# Mutating a minibinder against a Cochliobolus SCP domain protein

The target is an SCP domain-containing protein from the fungus Cochliobolus heterostrophus, and the sequence used may be just one domain of it.

Target sequence: MEMKTLTHKRQLELNAMDTVTASKGVMIHKLNPGTFGQVLAPGDTTNFEHVFVGGWLCEKPETPGLDGVCQRESDGWDYRGQTGHAEILMSKDFSEIGCAHSTGIWCCDLA

The site combines helix residues such as Phe48, Glu49 and Phe52, loops around Pro64 and Ser91, and a strand running through Cys99. The binder is a helical protein of 80 residues.

Starting binder: NSASAAARFVRLLRTLFRRLRNARNSPDFEDVKRIVLITIRGFLQIRRQQAGAEEADEADEEELRRLVREVMEFLESVEN

This is the structural model for those sequences.
Amino acid sequence: MEMKTLTHKRQLELNAMDTVTASKGVMIHKLNPGTFGQVLAPGDTTNFEHVFVGGWLCEKPETPGLDGVCQRESDGWDYRGQTGHAEILMSKDFSEIGCAHSTGIWCCDLA
Amino acid sequence: NSASAAARFVRLLRTLFRRLRNARNSPDFEDVKRIVLITIRGFLQIRRQQAGAEEADEADEEELRRLVREVMEFLESVEN
């Protein structure tokens, strides 16, 4: 019974927005009450797929479903040997997600 | 001129949906399903926050809504 892997939670969206506005353009993690996982990346508002898929998911390009996607979306990213963002987004421990963008910073909070 | 945000996302989502359909009876299905759903949810949340920031193309927005509906209908059909 896994028909709903993730659900929206308004509180996580608000937590993500607080994180990106409180940082004032600097990537600083802030885990407000209710958030148990968080991913951050720089980027402007026109590049959702480049940030979400390229910057986060494509840290592990072997993840099923990314065939042929990461060649396009990973351009310009330096993962520095890290896979933590992809691991957080794909973790079955999280069933809720809320995302926000402000001041050149993308954030998604998970729980 | 660049494609609208909705048109760019539709292009990505069509690719991901093809992967999802192709994974229907494989052990990879749940991973592909998760990628599709978190990507849709993330994009739609951001679009709501940015309403009015970019002039919307109604045809692109309609295609986005149609494609998201197709994905959800597919997932419902697989579960039943």

Every structure and binding effect here is a model's prediction, and none is an experimental finding. Mutations are always in the binder, and each mutant is compared with the parent sequence, meaning the best design up to that point.

## Gln45Leu

What happens when leucine replaces Gln45 in the second helix?

The mutant is inferior by the score. Glutamine hydrogen-bonds to the target's His8 and to the backbone of its Ile97 and Cys99. Leucine rests against His8 and Ile97 but has no polar group to make those bonds, which probably explains the decline.

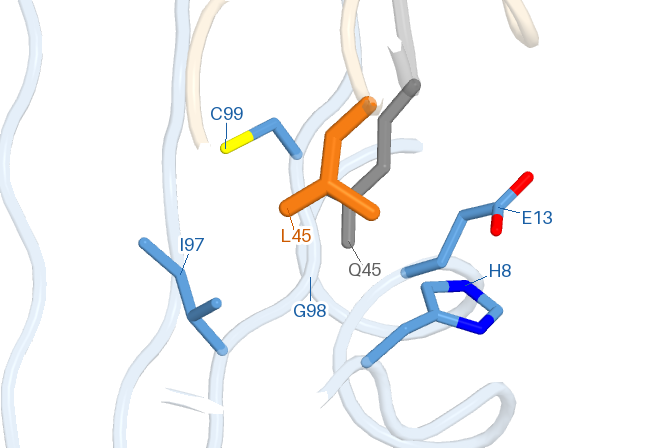
Gln45Leu near target His8, Ile97 and Cys99, with the old side chain gray, the new one orange and target residues blue. Only one of the repeated predictions is pictured each time, with dashes for its possible hydrogen bonds; the text goes by what most predictions agree on, which may be fewer bonds.

## Gln45Arg and Glu79Lys

How does arginine fare there, together with lysine at position 79 in the third helix?

By the score, this mutant is far inferior. The model cannot place it reliably, so its contacts are unknown. Glu79 has no lasting contact in the parent sequence, which casts suspicion on the loss of Gln45 and its hydrogen bonds, although the two mutations are not separated.

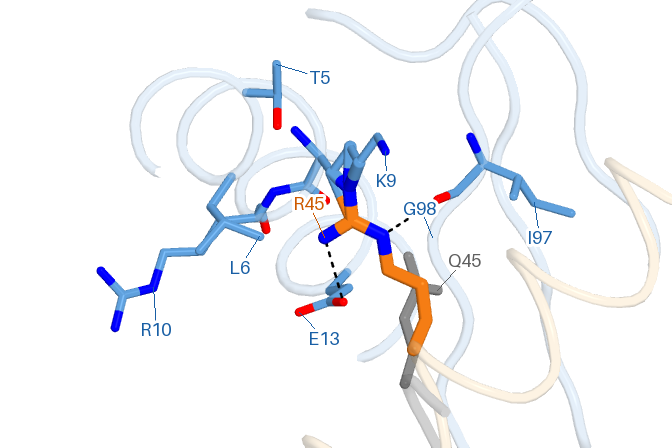
Gln45Arg with target Lys9, Arg10, Glu13 and Ile97.

## Arg34Met

Can methionine stand in for Arg34 in the second helix?

The score makes it far inferior. Arginine lies against the target's Leu6 and Met90 and hydrogen-bonds to the backbone of Leu89, Ser91 and Phe94. Of these, methionine keeps only the Met90 contact. Arginine's guanidinium tip can donate to several carbonyl oxygens at once, and this loop appears to reward that.

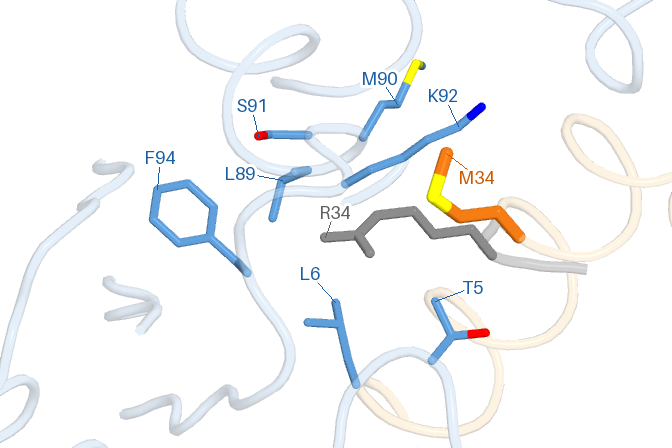
Arg34Met with target Leu89, Met90, Ser91 and Phe94.

## Phe9Leu and Glu30Gln

What comes of leucine at position 9 in the first helix and glutamine at 30 in the second?

The pair is inferior by the score. Leu9 meets target Phe48, as phenylalanine does, and Gln30 reaches target Glu2 and Met3, where glutamate has no stable partner. Elsewhere, binder Val32 loses target Gly65, Ile38 loses target Phe52, and Gln45 loses its bond to target Ile97. These losses may outweigh the gains.

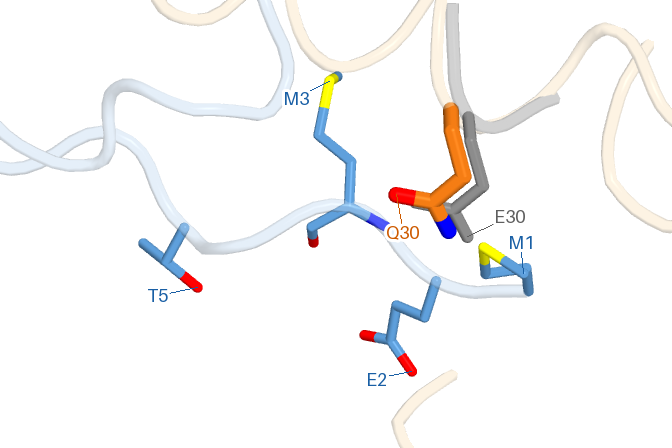
Glu30Gln with target Glu2 and Met3.

## Arg34Leu

What does a branched hydrophobic side chain do at position 34?

Leucine proves far inferior by the score. Like methionine, it touches target Met90 and makes none of arginine's bonds to the loop backbone. Two separate single mutations now suggest that hydrophobic contact cannot replace those bonds.

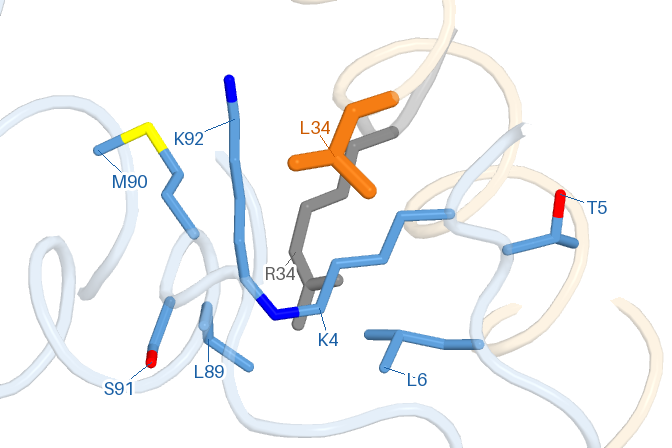
Arg34Leu with target Leu89, Met90 and Ser91.

## Arg8Pro and Arg48Lys

How does the binder take proline at position 8 in the first helix and lysine at 48 in the second?

The result is far inferior by the score. Arg8 bonds to the backbone of target Thr46 and forms a salt bridge with target Glu49, whereas proline only grazes Glu49 and may also distort the helix. Lys48 loses arginine's salt bridge to target Glu13. Either mutation could be responsible.

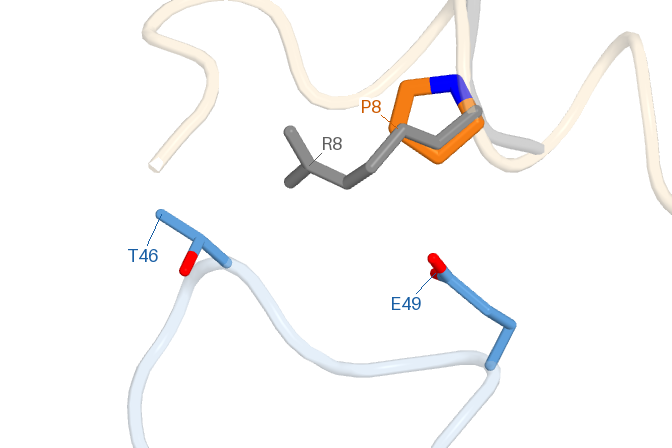
Arg8Pro with target Thr46 and Glu49.

## Arg8Lys and Gln50Arg

What about lysine at position 8, with arginine at 50 in the second helix?

The score is essentially unchanged, and the parent sequence stays. Lys8 keeps the bond to the target's Thr46 backbone but lacks the Glu49 salt bridge, while Arg50 lies against target Thr45 as glutamine does. A new bond from the binder's Phe9 backbone to target Glu49 may offset the lost bridge.

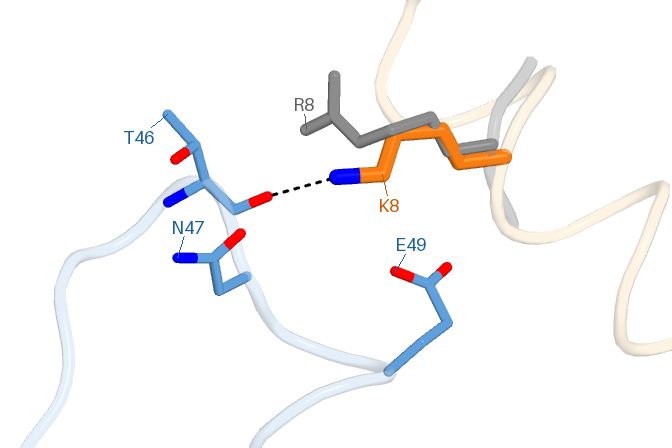
Arg8Lys with target Thr46, Asn47 and Glu49.

## Phe9Leu and Lys33Glu

How does Phe9Leu fare alongside a charge reversal at position 33 in the second helix?

This combination is inferior by the score. Position 33 only skims the target's N-terminus with either side chain, and Leu9 still meets target Phe48. Binder Glu30 gains a salt bridge to target Lys92, but Val32, Ile38 and Gln45 lose the same contacts as in the earlier Phe9Leu mutant. The repetition points toward Leu9, though it is never tested alone.

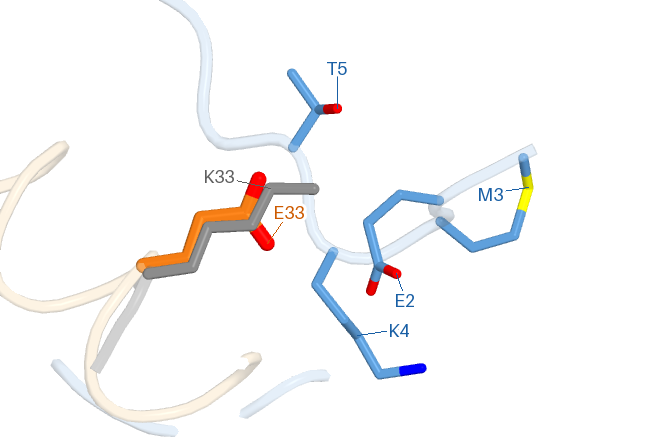
Lys33Glu with target Glu2 and Met3.

## Thr39Ser

What follows from removing a methyl group at position 39 in the second helix?

Serine is superior by the score, and this mutant becomes the parent sequence. Threonine sits against target Phe48, while serine only brushes Phe48 and Phe52. Binder Leu12 gains target Val53, and Arg8 loses its bond to target Thr46. A smaller side chain may let the helices settle better around the aromatic rings, though the contacts do not establish this.

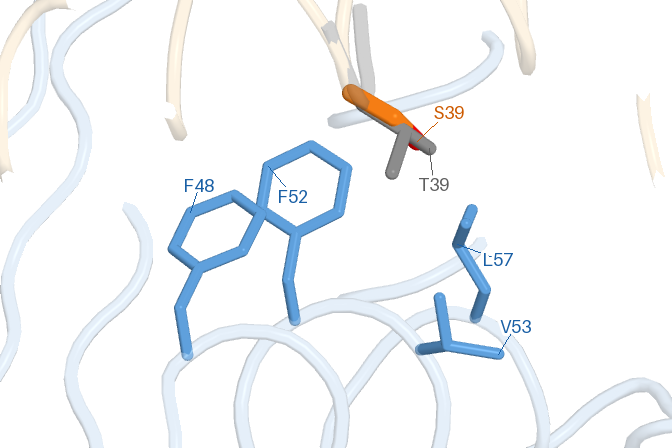
Thr39Ser with target Phe48, Phe52 and Val53.

## Arg19Lys and Val32Gln

With Ser39 in place, what do lysine at 19 in the first helix and glutamine at 32 in the second do?

The mutant is about level by the score and is not carried forward. Lys19 keeps arginine's contacts with target Gly65 and Asp67, including the backbone bond, and adds a salt bridge to Asp67. Gln32 covers target Pro64 and Gly65 as valine does. The extra charge pair brings no evident net benefit.

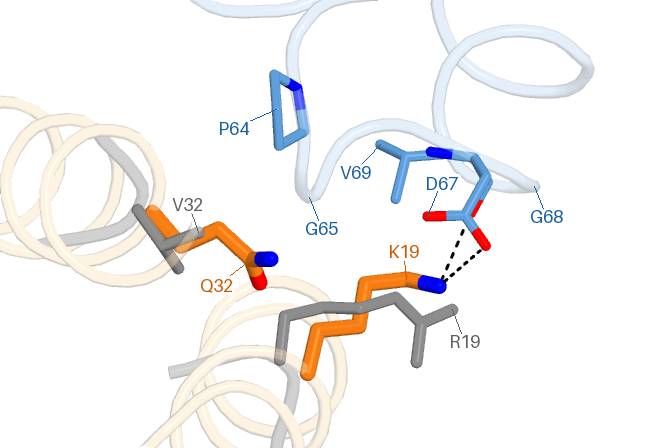
Arg19Lys and Val32Gln with target Pro64, Gly65 and Asp67.

## Asp31Glu and Arg41Ile

What is the effect of glutamate at 31 and isoleucine at 41, both in the second helix?

Together they are inferior by the score. Glu31 keeps aspartate's contacts with target Pro64 and Met90. Ile41 removes a positive charge near target Lys9 and extends contact from Ile97 to Leu6, Thr7 and His8. That looks favorable locally, but binder Leu12 loses target Val53 and Ile46 loses target Phe48, which may matter more.

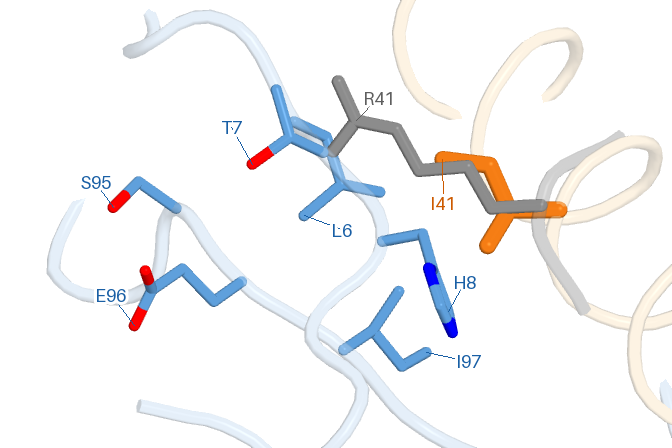
Arg41Ile with target Leu6, Thr7, His8 and Ile97.

## Arg8Tyr and Arg34Phe

Can aromatic rings replace the arginines at positions 8 and 34?

By the score, the mutant is far inferior. No trustworthy arrangement of the complex emerges. Tyrosine cannot form Arg8's salt bridge with target Glu49, and phenylalanine cannot make Arg34's bonds to the loop backbone. The earlier mutants at position 34 suggest that the second loss could be enough.

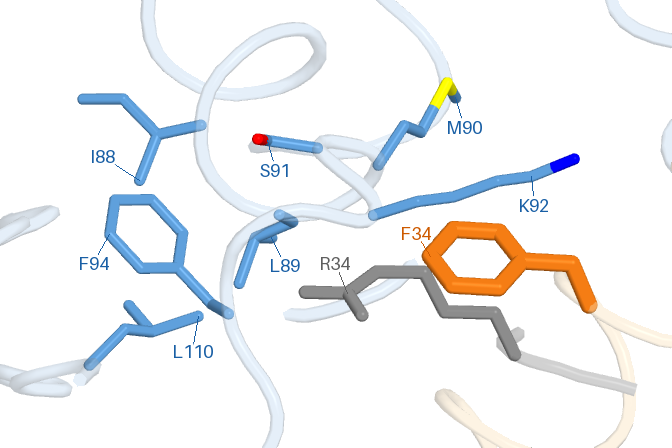
Arg34Phe with target Leu89, Met90, Ser91 and Phe94.

## Leu12Ile and Phe43Met

What happens with isoleucine at 12 in the first helix and methionine at 43 in the second?

These swaps are far inferior by the score. Ile12 keeps target Glu49 but trades Val53 for Glu73, and Met43 hardly reaches target Phe48, which phenylalanine lies against. Binder Arg34 also loses its bond to target Leu89. Side-chain shape seems to matter on this hydrophobic patch, though neither mutation can be singled out.

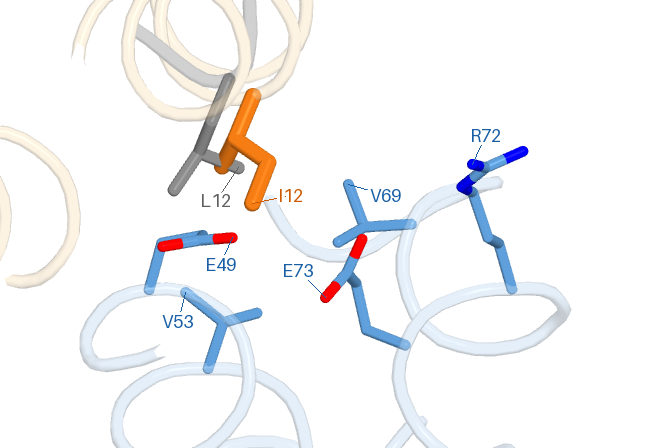
Leu12Ile with target Glu49, Val53 and Glu73.

## Val32Thr and Ser39Thr

What if threonine takes position 32 and returns to position 39?

The score rates this mutant inferior. Thr32 keeps target Gly65 but loses Pro64. Thr39 again sits against target Phe48, while binder Leu12 loses target Val53 and Ile46 loses Phe48. This fits the earlier preference for serine, although Thr32 may contribute.

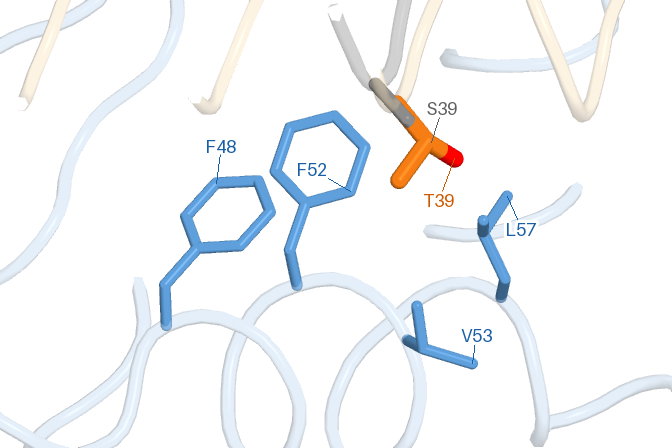
Ser39Thr with target Phe48, Phe52 and Val53.

## Phe43Val and Arg48Asn

How do two smaller residues, valine at 43 and asparagine at 48, compare?

They are far inferior by the score. Val43 touches target Phe48 and Glu49 but has no ring to offer, and neutral Asn48 gives up the salt bridge to target Glu13. Each position has now changed in two mutants that fall steeply, though always with a second mutation.

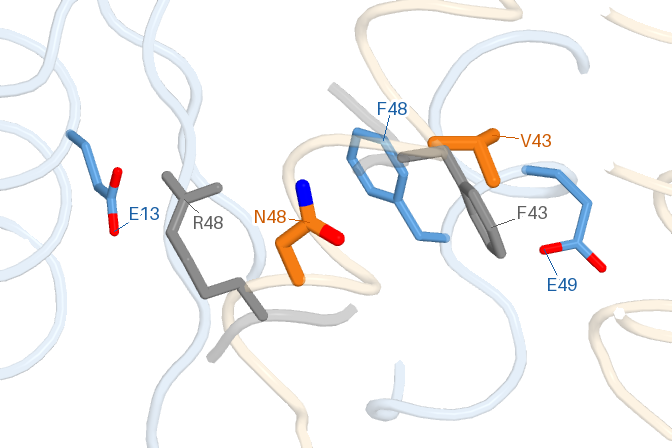
Phe43Val and Arg48Asn with target Glu13, Phe48 and Glu49.

## Asp28Leu

What does leucine do in place of Asp28 in the second helix?

On its own, it is far inferior by the score. Both side chains lie against target Pro64. Binder Ile35 gains target Thr63 and Asp31 loses target Met90, but such small shifts do not explain so large a drop.

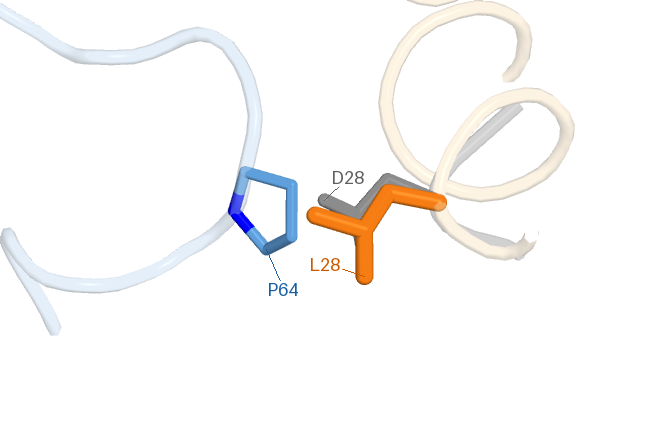
Asp28Leu with target Pro64.

## Phe9Met and Asp31Thr

What results from methionine at position 9 and threonine at 31?

The pair is superior by the score and is kept. Met9 lies against target Glu49, where phenylalanine meets Phe48. Thr31 keeps target Pro64 and gives up Met90. Binder Arg8 regains its bond to target Thr46 and Leu12 adds target Glu73, although Ile38, Gln45 and Ile46 each lose a contact. The first helix may be better seated, but the credit cannot be divided between the mutations.

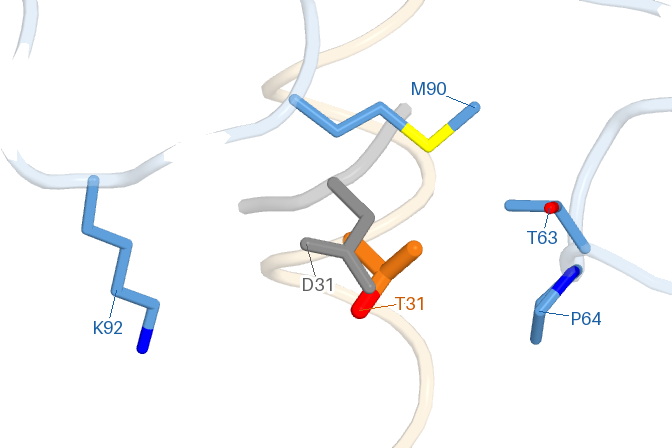
Asp31Thr with target Thr63, Pro64 and Met90.

## The resulting design

The best design carries Phe9Met, Asp31Thr and Thr39Ser. It is far superior to the starting binder by the score, and the model is confident in its interface.

Final binder: NSASAAARMVRLLRTLFRRLRNARNSPDFETVKRIVLISIRGFLQIRRQQAGAEEADEADEEELRRLVREVMEFLESVEN

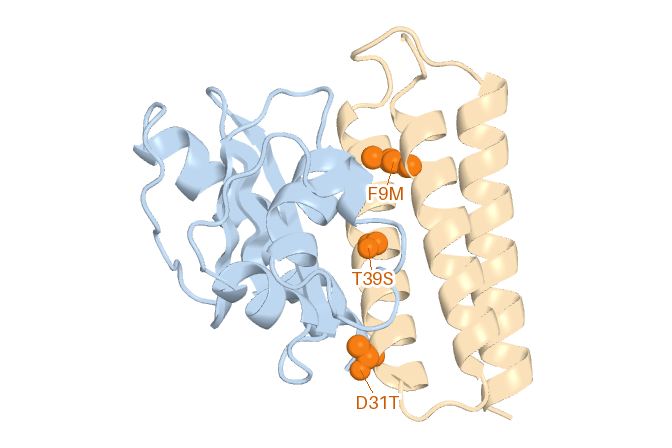
The final complex, with the target pale blue, the binder pale orange and the side chains that differ from the start as orange spheres.

## What this target wants from a binder

The predictions favor polar side chains that reach the target's exposed backbone. The clearest is binder Arg34, bonded to target Leu89, Ser91 and Phe94, followed by Gln45 at the Cys99 strand. Hydrophobic replacements fare poorly at both positions. Binder Asp28 is also worth keeping, for reasons the contacts leave open.

Around the target's Phe48, Phe52 and Val53, the predictions favor a close hydrophobic fit from binder Leu12, Ile38, Phe43 and Ile46, with a small serine at 39. Binder Arg8 and Arg48 supply positive charges for target Glu49 and Glu13. Support for positions 8, 12, 43 and 48 comes from double mutants, and that for 38 and 46 from contacts alone. Met9 and Thr31 are favored as a pair, while Lys8 with Arg50, and Lys19 with Gln32, are tolerated.

The predictions argue against proline at 8, leucine at 9 or 28, and replacing Phe43 or Arg48. They also warn that a side chain can gain contacts while the design as a whole declines.